Side-chain swaps in an antibody Fv modelled against an oxidoreductase subunit

The target was the delta subunit of 2-oxoglutarate ferredoxin oxidoreductase from Acidobacteriota.

Target sequence: MTGEDRKINEEALKRRKKPSKVHHRVHVYENLCKGCGICVAVCPTGTLQLVNNKYSVYGVVAKVDAEEYCIGCKTCEMRCPDFAIRIDEEETNE

Starting Fv, with heavy chain (HC) and light chain (LC) each numbered sequentially: VH: EVQLLESGGGLVRPGGSLRLSCAASEFTVSSYTMVWVRQAPGKGLEWVSAIERDSGDTYYADSVKSRFTISRDNSKNTLYLQMNSLRAEDTAVYYCARGFRRFRHTLDLWGRGTLVTVSS VL: QSVLTQPPSVSAAPGQKVAVSCSGSSSNIRYYTVSWYQQLPGTAPKLLIYDNDKRPSGIPDRFSGSKSGTSATLGITGLQTGDEADYYCGTKDFNSKSVVFGGGTRLTVL

Backbone model:
């Protein structure tokens, strides 16, 4: 967020291939997120990153970094101990 | 017609304030990431501020942080940019723009812009 | 100075082709999708290319995009005088909160 954002999880970025054909909306409720990082680690397509947040327990929260890569697997939603993530399918009328 | 229309630009003295409006037609503002981009005379495009789709989380370029506030009014389907403590370097045409669905950082719809001039 | 570098100008004759480059880094173009914008004189920018190489509806196929490593390229074939415009690349940078733009390239059709 500030100049410290260079701690981006680059391994997550490397999982990106091409945007998903099926559209998804990724919701992160920052006020619930404690910043454990599980969602970034488990996302197979590198959709999420941790960003600085001074109000979070670990000083970070999850944020949507590149929503277009989400394949809708819901692993992040199921694994979040804070129930801070929800994945919805979006209309595919592009 | 799907469109964006900015208003509220004008001449203001340094230290002054101005509020820009961006009226959206034929789509729901809160369902899209919305962005303000400015362009100083003869210069390139500069991102200013964004408000995320759904969550309404707000972001600002460092050059405007604490001075500008982006907001939206869902009942009026309108995006706003409140600009305080204006400086000469804020002189620009201000565009509102819409994020292209899941490509939140791709801007598929632009308004025609409104000129803000900050001068003594 | 933008983190995305574009040549200030390019030119070619009507009917010819031209490429506009956009040079970035592993913090942006390598991992984030690239978009291109056309700004005709006196008008607002318009989306020309998204997702590196896709055209929105209404953009003719003589406009193309590509990305390799940390660079992106806008290709324009069959140049017309109406293509005289400023062209901007845009992408996310992982140090930014939203879109960052290249400095722009002025295309002249001679």

All structures and outcomes were computed rather than measured, so every statement about binding is a prediction drawn from a modelled interface.

What LC Y31F produced in the first candidate was essentially unaltered predicted binding. The phenylalanine lost the tyrosine's hydrogen bond to target E10, but still lay against target L13 and K14 and kept the backbone hydrogen bond to target R16. The hydroxyl at this CDR-L1 position therefore seemed dispensable. The starting design remained the reference, the best design so far and the basis for each new candidate.

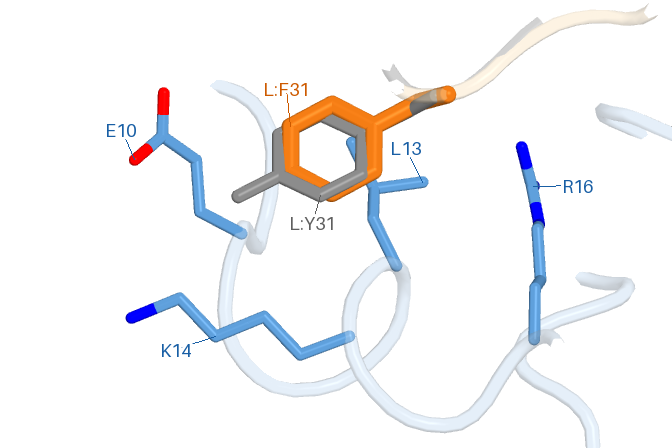
LC Y31F beside target E10, L13, K14 and R16, with the old side chain in gray, the new one in orange and target residues in blue. Dashes in these pictures mark polar contacts in a single prediction; the text goes by what most predictions agree on, which may be fewer bonds.

The modelled interface for HC F103W with LC T33W was far worse than that of the reference. HC F103 had rested on target P19 and E68, and LC T33 had hydrogen-bonded to the same glutamate. The candidate could not be placed reliably. Crowding around target E68 was a plausible cause, although neither tryptophan could be blamed alone.

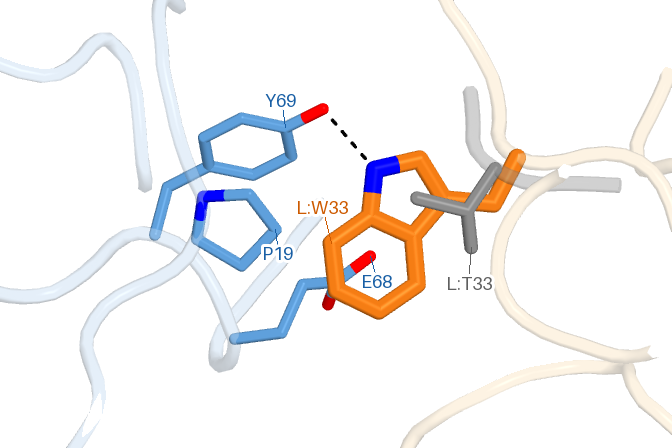
LC T33W near target P19, E68 and Y69.

Given HC Y59S with LC F94L, the model expected little change in binding. In CDR-L3, leucine preserved the phenylalanine's hydrophobic contact with target I8 and L13. In CDR-H2, serine gave up both packing and a hydrogen bond with target K63, suggesting that these contributed little.

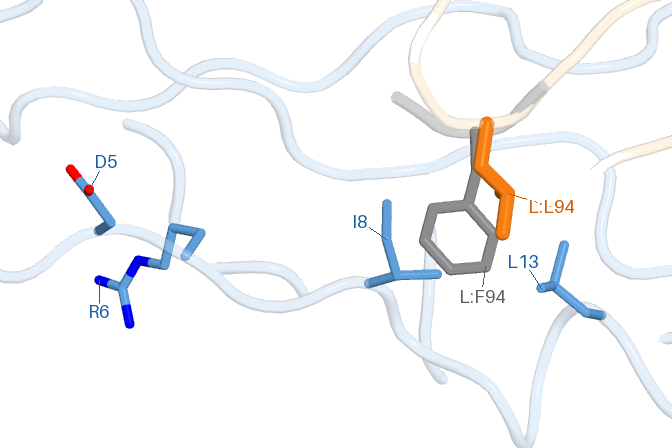
LC F94L near target D5, R6, I8 and L13.

LC Y50F left predicted binding about the same. Neither ring at this framework position made lasting contact with the target, and a new contact between LC F94 and target R6 brought no evident benefit.

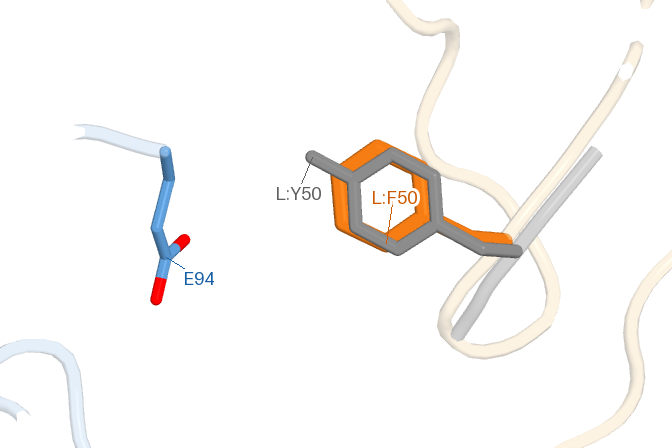
LC Y50F with target E94.

For HC R101Q with LC Y32W, the computed interface fell far below that of the reference. HC R101 had only grazed target E90 and N93, whereas LC Y32 had packed against target D65 and hydrogen-bonded to it. No dependable pose emerged. The tyrosine's larger role made its loss the likelier cause, but the swaps were not separated.

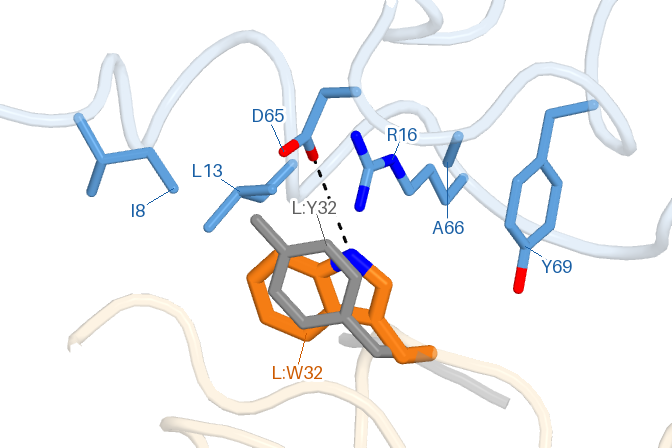
LC Y32W among target I8, L13, R16, D65, A66 and Y69.

Given LC Y31E/Y50L, the model expected greatly diminished binding, and it found no convincing placement. LC Y50 had made no stable contact, so suspicion fell mainly on LC position 31. There, glutamate removed the ring covering target L13 and K14 and may have been repelled by target E10.

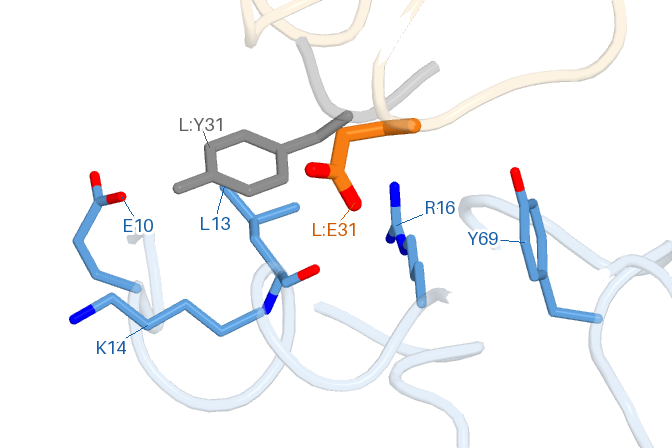
LC Y31E near target E10, L13, K14 and R16.

What HC F100L/H105F produced was tighter predicted binding, and this candidate became the reference. The original CDR-H3 residues had only brushed target E94 and D65, respectively, and neither replacement held a contact. HC R104 gained a hydrogen bond to the backbone of target V64. Meanwhile, HC Y59 lost its hydrogen bond to target K63, and HC R102 lost its hydrogen bond to target H23 and its packing against target E68. These contacts did not explain the gain, which may have reflected a change in loop shape.

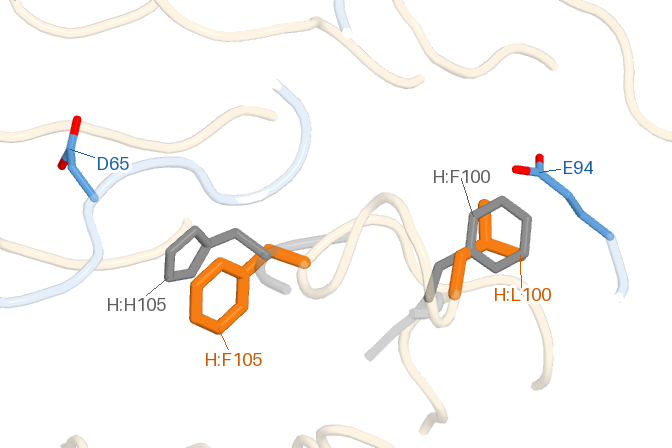
HC F100L/H105F with target D65 and E94.

The modelled interface for HC S31D was about equal to that of the new reference. Neither side chain at this CDR-H1 position engaged the target, and the return of the hydrogen bond between HC Y59 and target K63 made no appreciable difference.

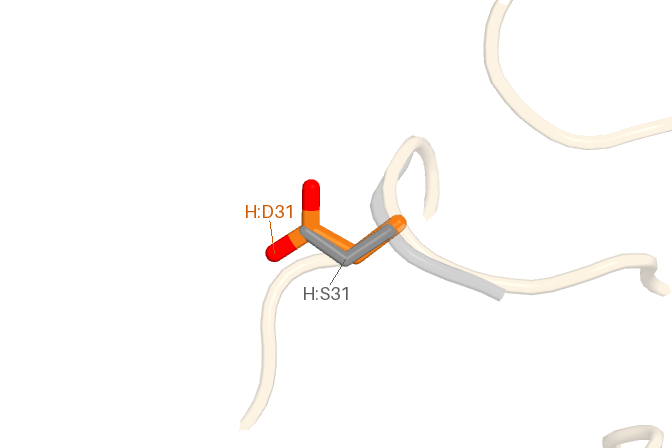
HC S31D, with no target residue near enough to be shown.

With HC G56D and LC F94S, the model again expected unaltered binding. HC position 56 had no steady partner before or after. The LC serine still touched target I8 but no longer reached target L13, suggesting that a large hydrophobic group was optional there.

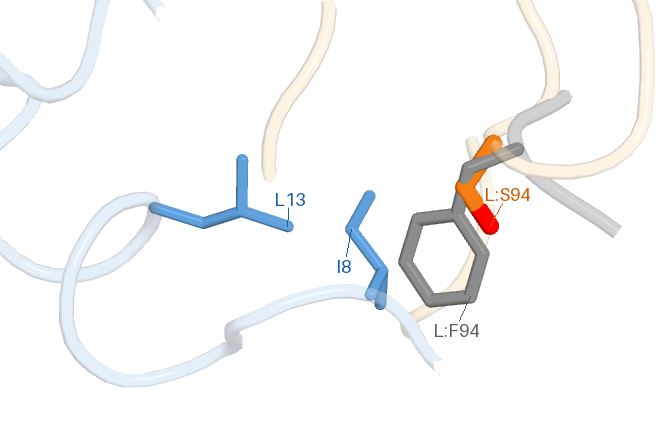
LC F94S beside target I8 and L13.

LC K92W produced far weaker predicted binding. This CDR-L3 lysine had formed a salt bridge with target D65 and a hydrogen bond to its backbone, and the candidate had no reliable pose. A bulky, neutral indole could not replace the charge pair and may also have been too large for the site.

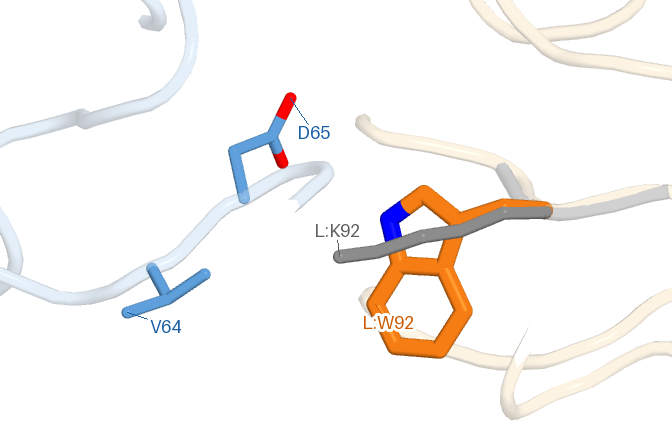
LC K92W laid onto the earlier design's pose, beside target V64 and D65.

The computed interface for HC R104I with LC Y31W was roughly level with the reference, and neither swap was kept. Like phenylalanine earlier, tryptophan retained the contacts with target L13, K14 and R16 but not the hydrogen bond to target E10. Isoleucine lost the arginine's bond to the backbone of target V64. Among other shifts, HC E52 gained a salt bridge to target K63 and HC R53 lost one to target E90, so gains and losses may have cancelled.

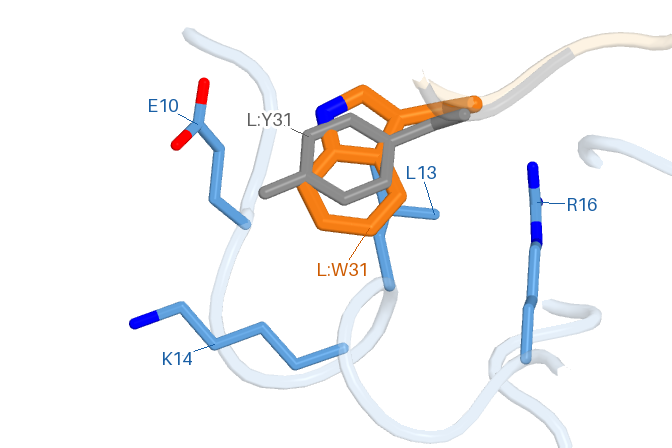
LC Y31W beside target E10, L13, K14 and R16.

Given HC D108A, the model expected improved binding, and the swap was carried into a new reference. Neither aspartate nor alanine at this CDR-H3 position held a target contact, so the effect was presumably indirect. HC L100 now packed against target E94, while HC R101 came near the like charge of target R25. Removing the carboxylate may have let the loop settle differently.

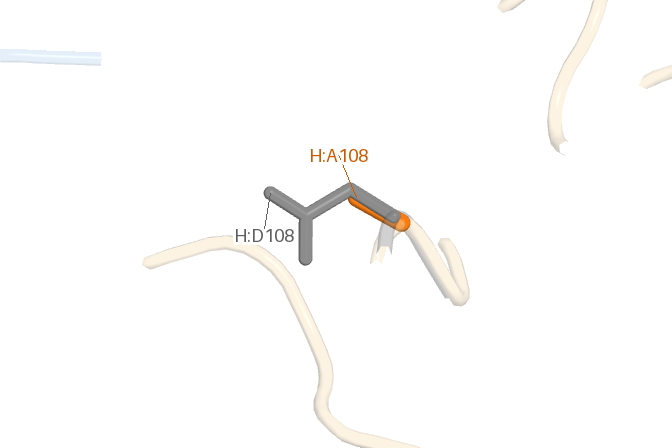
HC D108A, with no target residue within drawing distance.

What HC D54R/D57E produced in CDR-H2 was much weaker predicted binding. HC E57 behaved like the aspartate before it, pairing with target K63 while lying close to target E30. HC R54, however, merely lay against target R25, where HC D54 had formed a salt bridge, and LC T33 lost contact with target P19. The charge reversal was the more probable cause, although it was not tested alone.

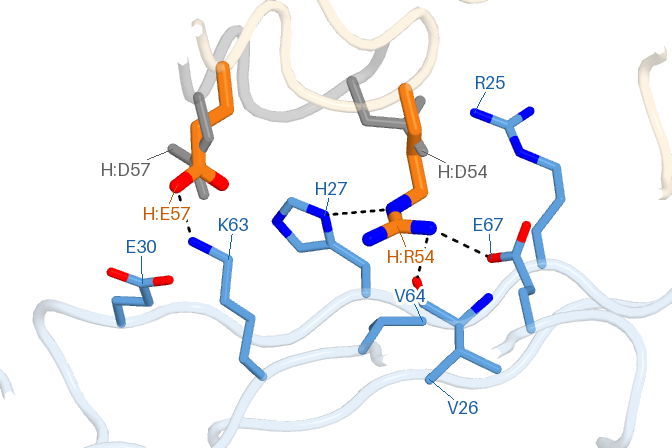
HC D54R/D57E near target R25, H27, E30, K63 and E67.

The modelled interface for HC R53G/R104Y was better than that of the reference, which this candidate replaced. HC R53 had formed a salt bridge with target E67, but had also pressed against the positively charged target R25, and glycine removed both contacts. HC Y104 exchanged the arginine's hydrogen bond to the target backbone for packing on target V64 and E67 and a hydrogen bond to the latter. Target K63 gained a salt bridge from HC E52 and a hydrogen bond from HC Y59, although HC D54 now lay near the like-charged target E67. Relief of repulsion at target R25 and the new aromatic packing could both have contributed.

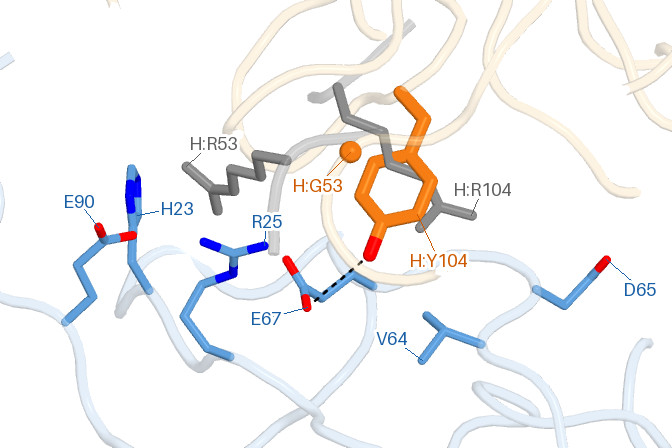
HC R53G/R104Y near target R25, V64, D65, E67 and E90.

Given LC Y31V, the model expected sharply diminished binding. Valine kept the backbone hydrogen bond to target R16 and still touched target L13, but reached neither E10 nor K14 of the target. A new contact between LC Y32 and target A66 did not compensate. Because phenylalanine and tryptophan had done without the bond to target E10, the loss of broad aromatic packing best explained the result.

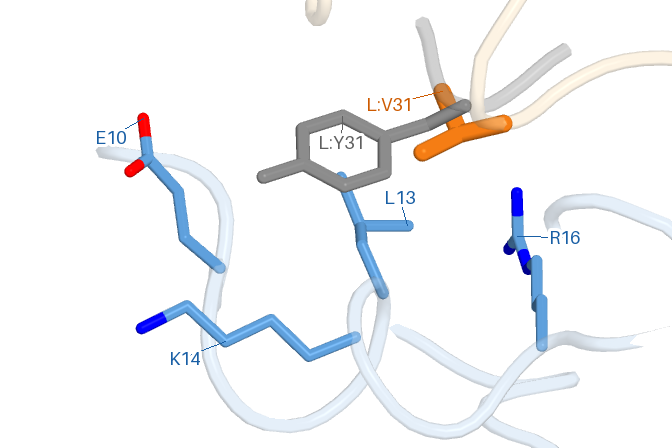
LC Y31V beside target E10, L13, K14 and R16.

LC Y31W/Y32I produced far weaker predicted binding, with no trustworthy pose. The two tyrosines had together engaged target E10, L13, K14, R16 and D65. Since LC Y31W had been tolerated in an earlier background, the likelier cause was the isoleucine, whose side chain could not reproduce the hydrogen bond from LC Y32 to target D65.

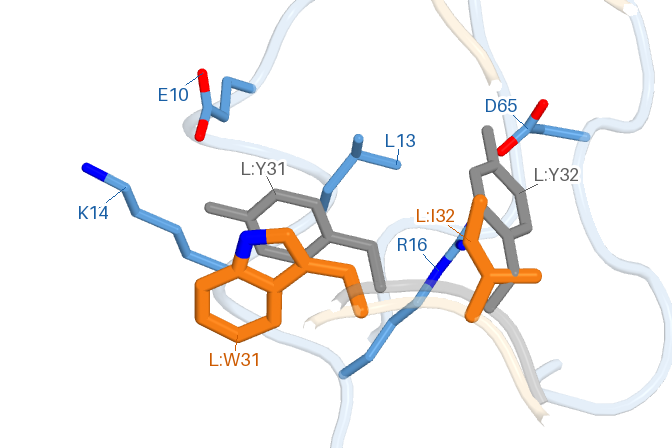
LC Y31W/Y32I laid onto the earlier design's pose, near target E10, L13, K14, R16 and D65.

The best design overall carried HC R53G/F100L/R104Y/H105F/D108A and an unchanged LC. It was predicted to bind far better than the starting design, and its interface was modelled with confidence.

Final sequence: VH: EVQLLESGGGLVRPGGSLRLSCAASEFTVSSYTMVWVRQAPGKGLEWVSAIEGDSGDTYYADSVKSRFTISRDNSKNTLYLQMNSLRAEDTAVYYCARGLRRFYFTLALWGRGTLVTVSS VL: QSVLTQPPSVSAAPGQKVAVSCSGSSSNIRYYTVSWYQQLPGTAPKLLIYDNDKRPSGIPDRFSGSKSGTSATLGITGLQTGDEADYYCGTKDFNSKSVVFGGGTRLTVL

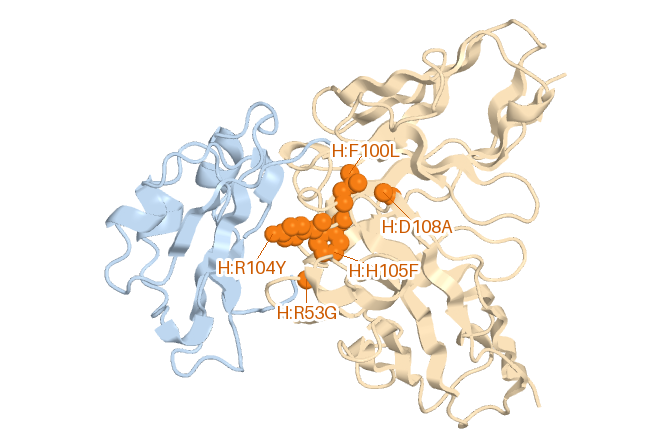
The final complex, with the target in pale blue, the binder in pale orange and side chains that differ from the start as orange spheres.

On the LC, the predictions favored an aromatic ring at position 31 over target L13 and K14, together with a lysine at 92 and probably a tyrosine at 32 to hold target D65. On the HC, they favored acidic residues at 52, 54 and 57 facing target R25 and K63, and glycine at 53 combined with a tyrosine at 104 against target V64 and E67. HC R102 and F103 covered target P19, S20, H23 and E68, although neither was varied alone. The nonpolar pair HC L100/F105 and the small HC A108 were also preferred, for reasons the contacts left unclear, while HC Y59 and LC F94 tolerated smaller side chains. The predictions argued against a small aliphatic residue at LC 31 and a tryptophan at LC 92. On the less certain evidence of paired swaps, they also argued against an acid at LC 31, replacing LC Y32, a positive charge facing target R25, and added bulk around target E68.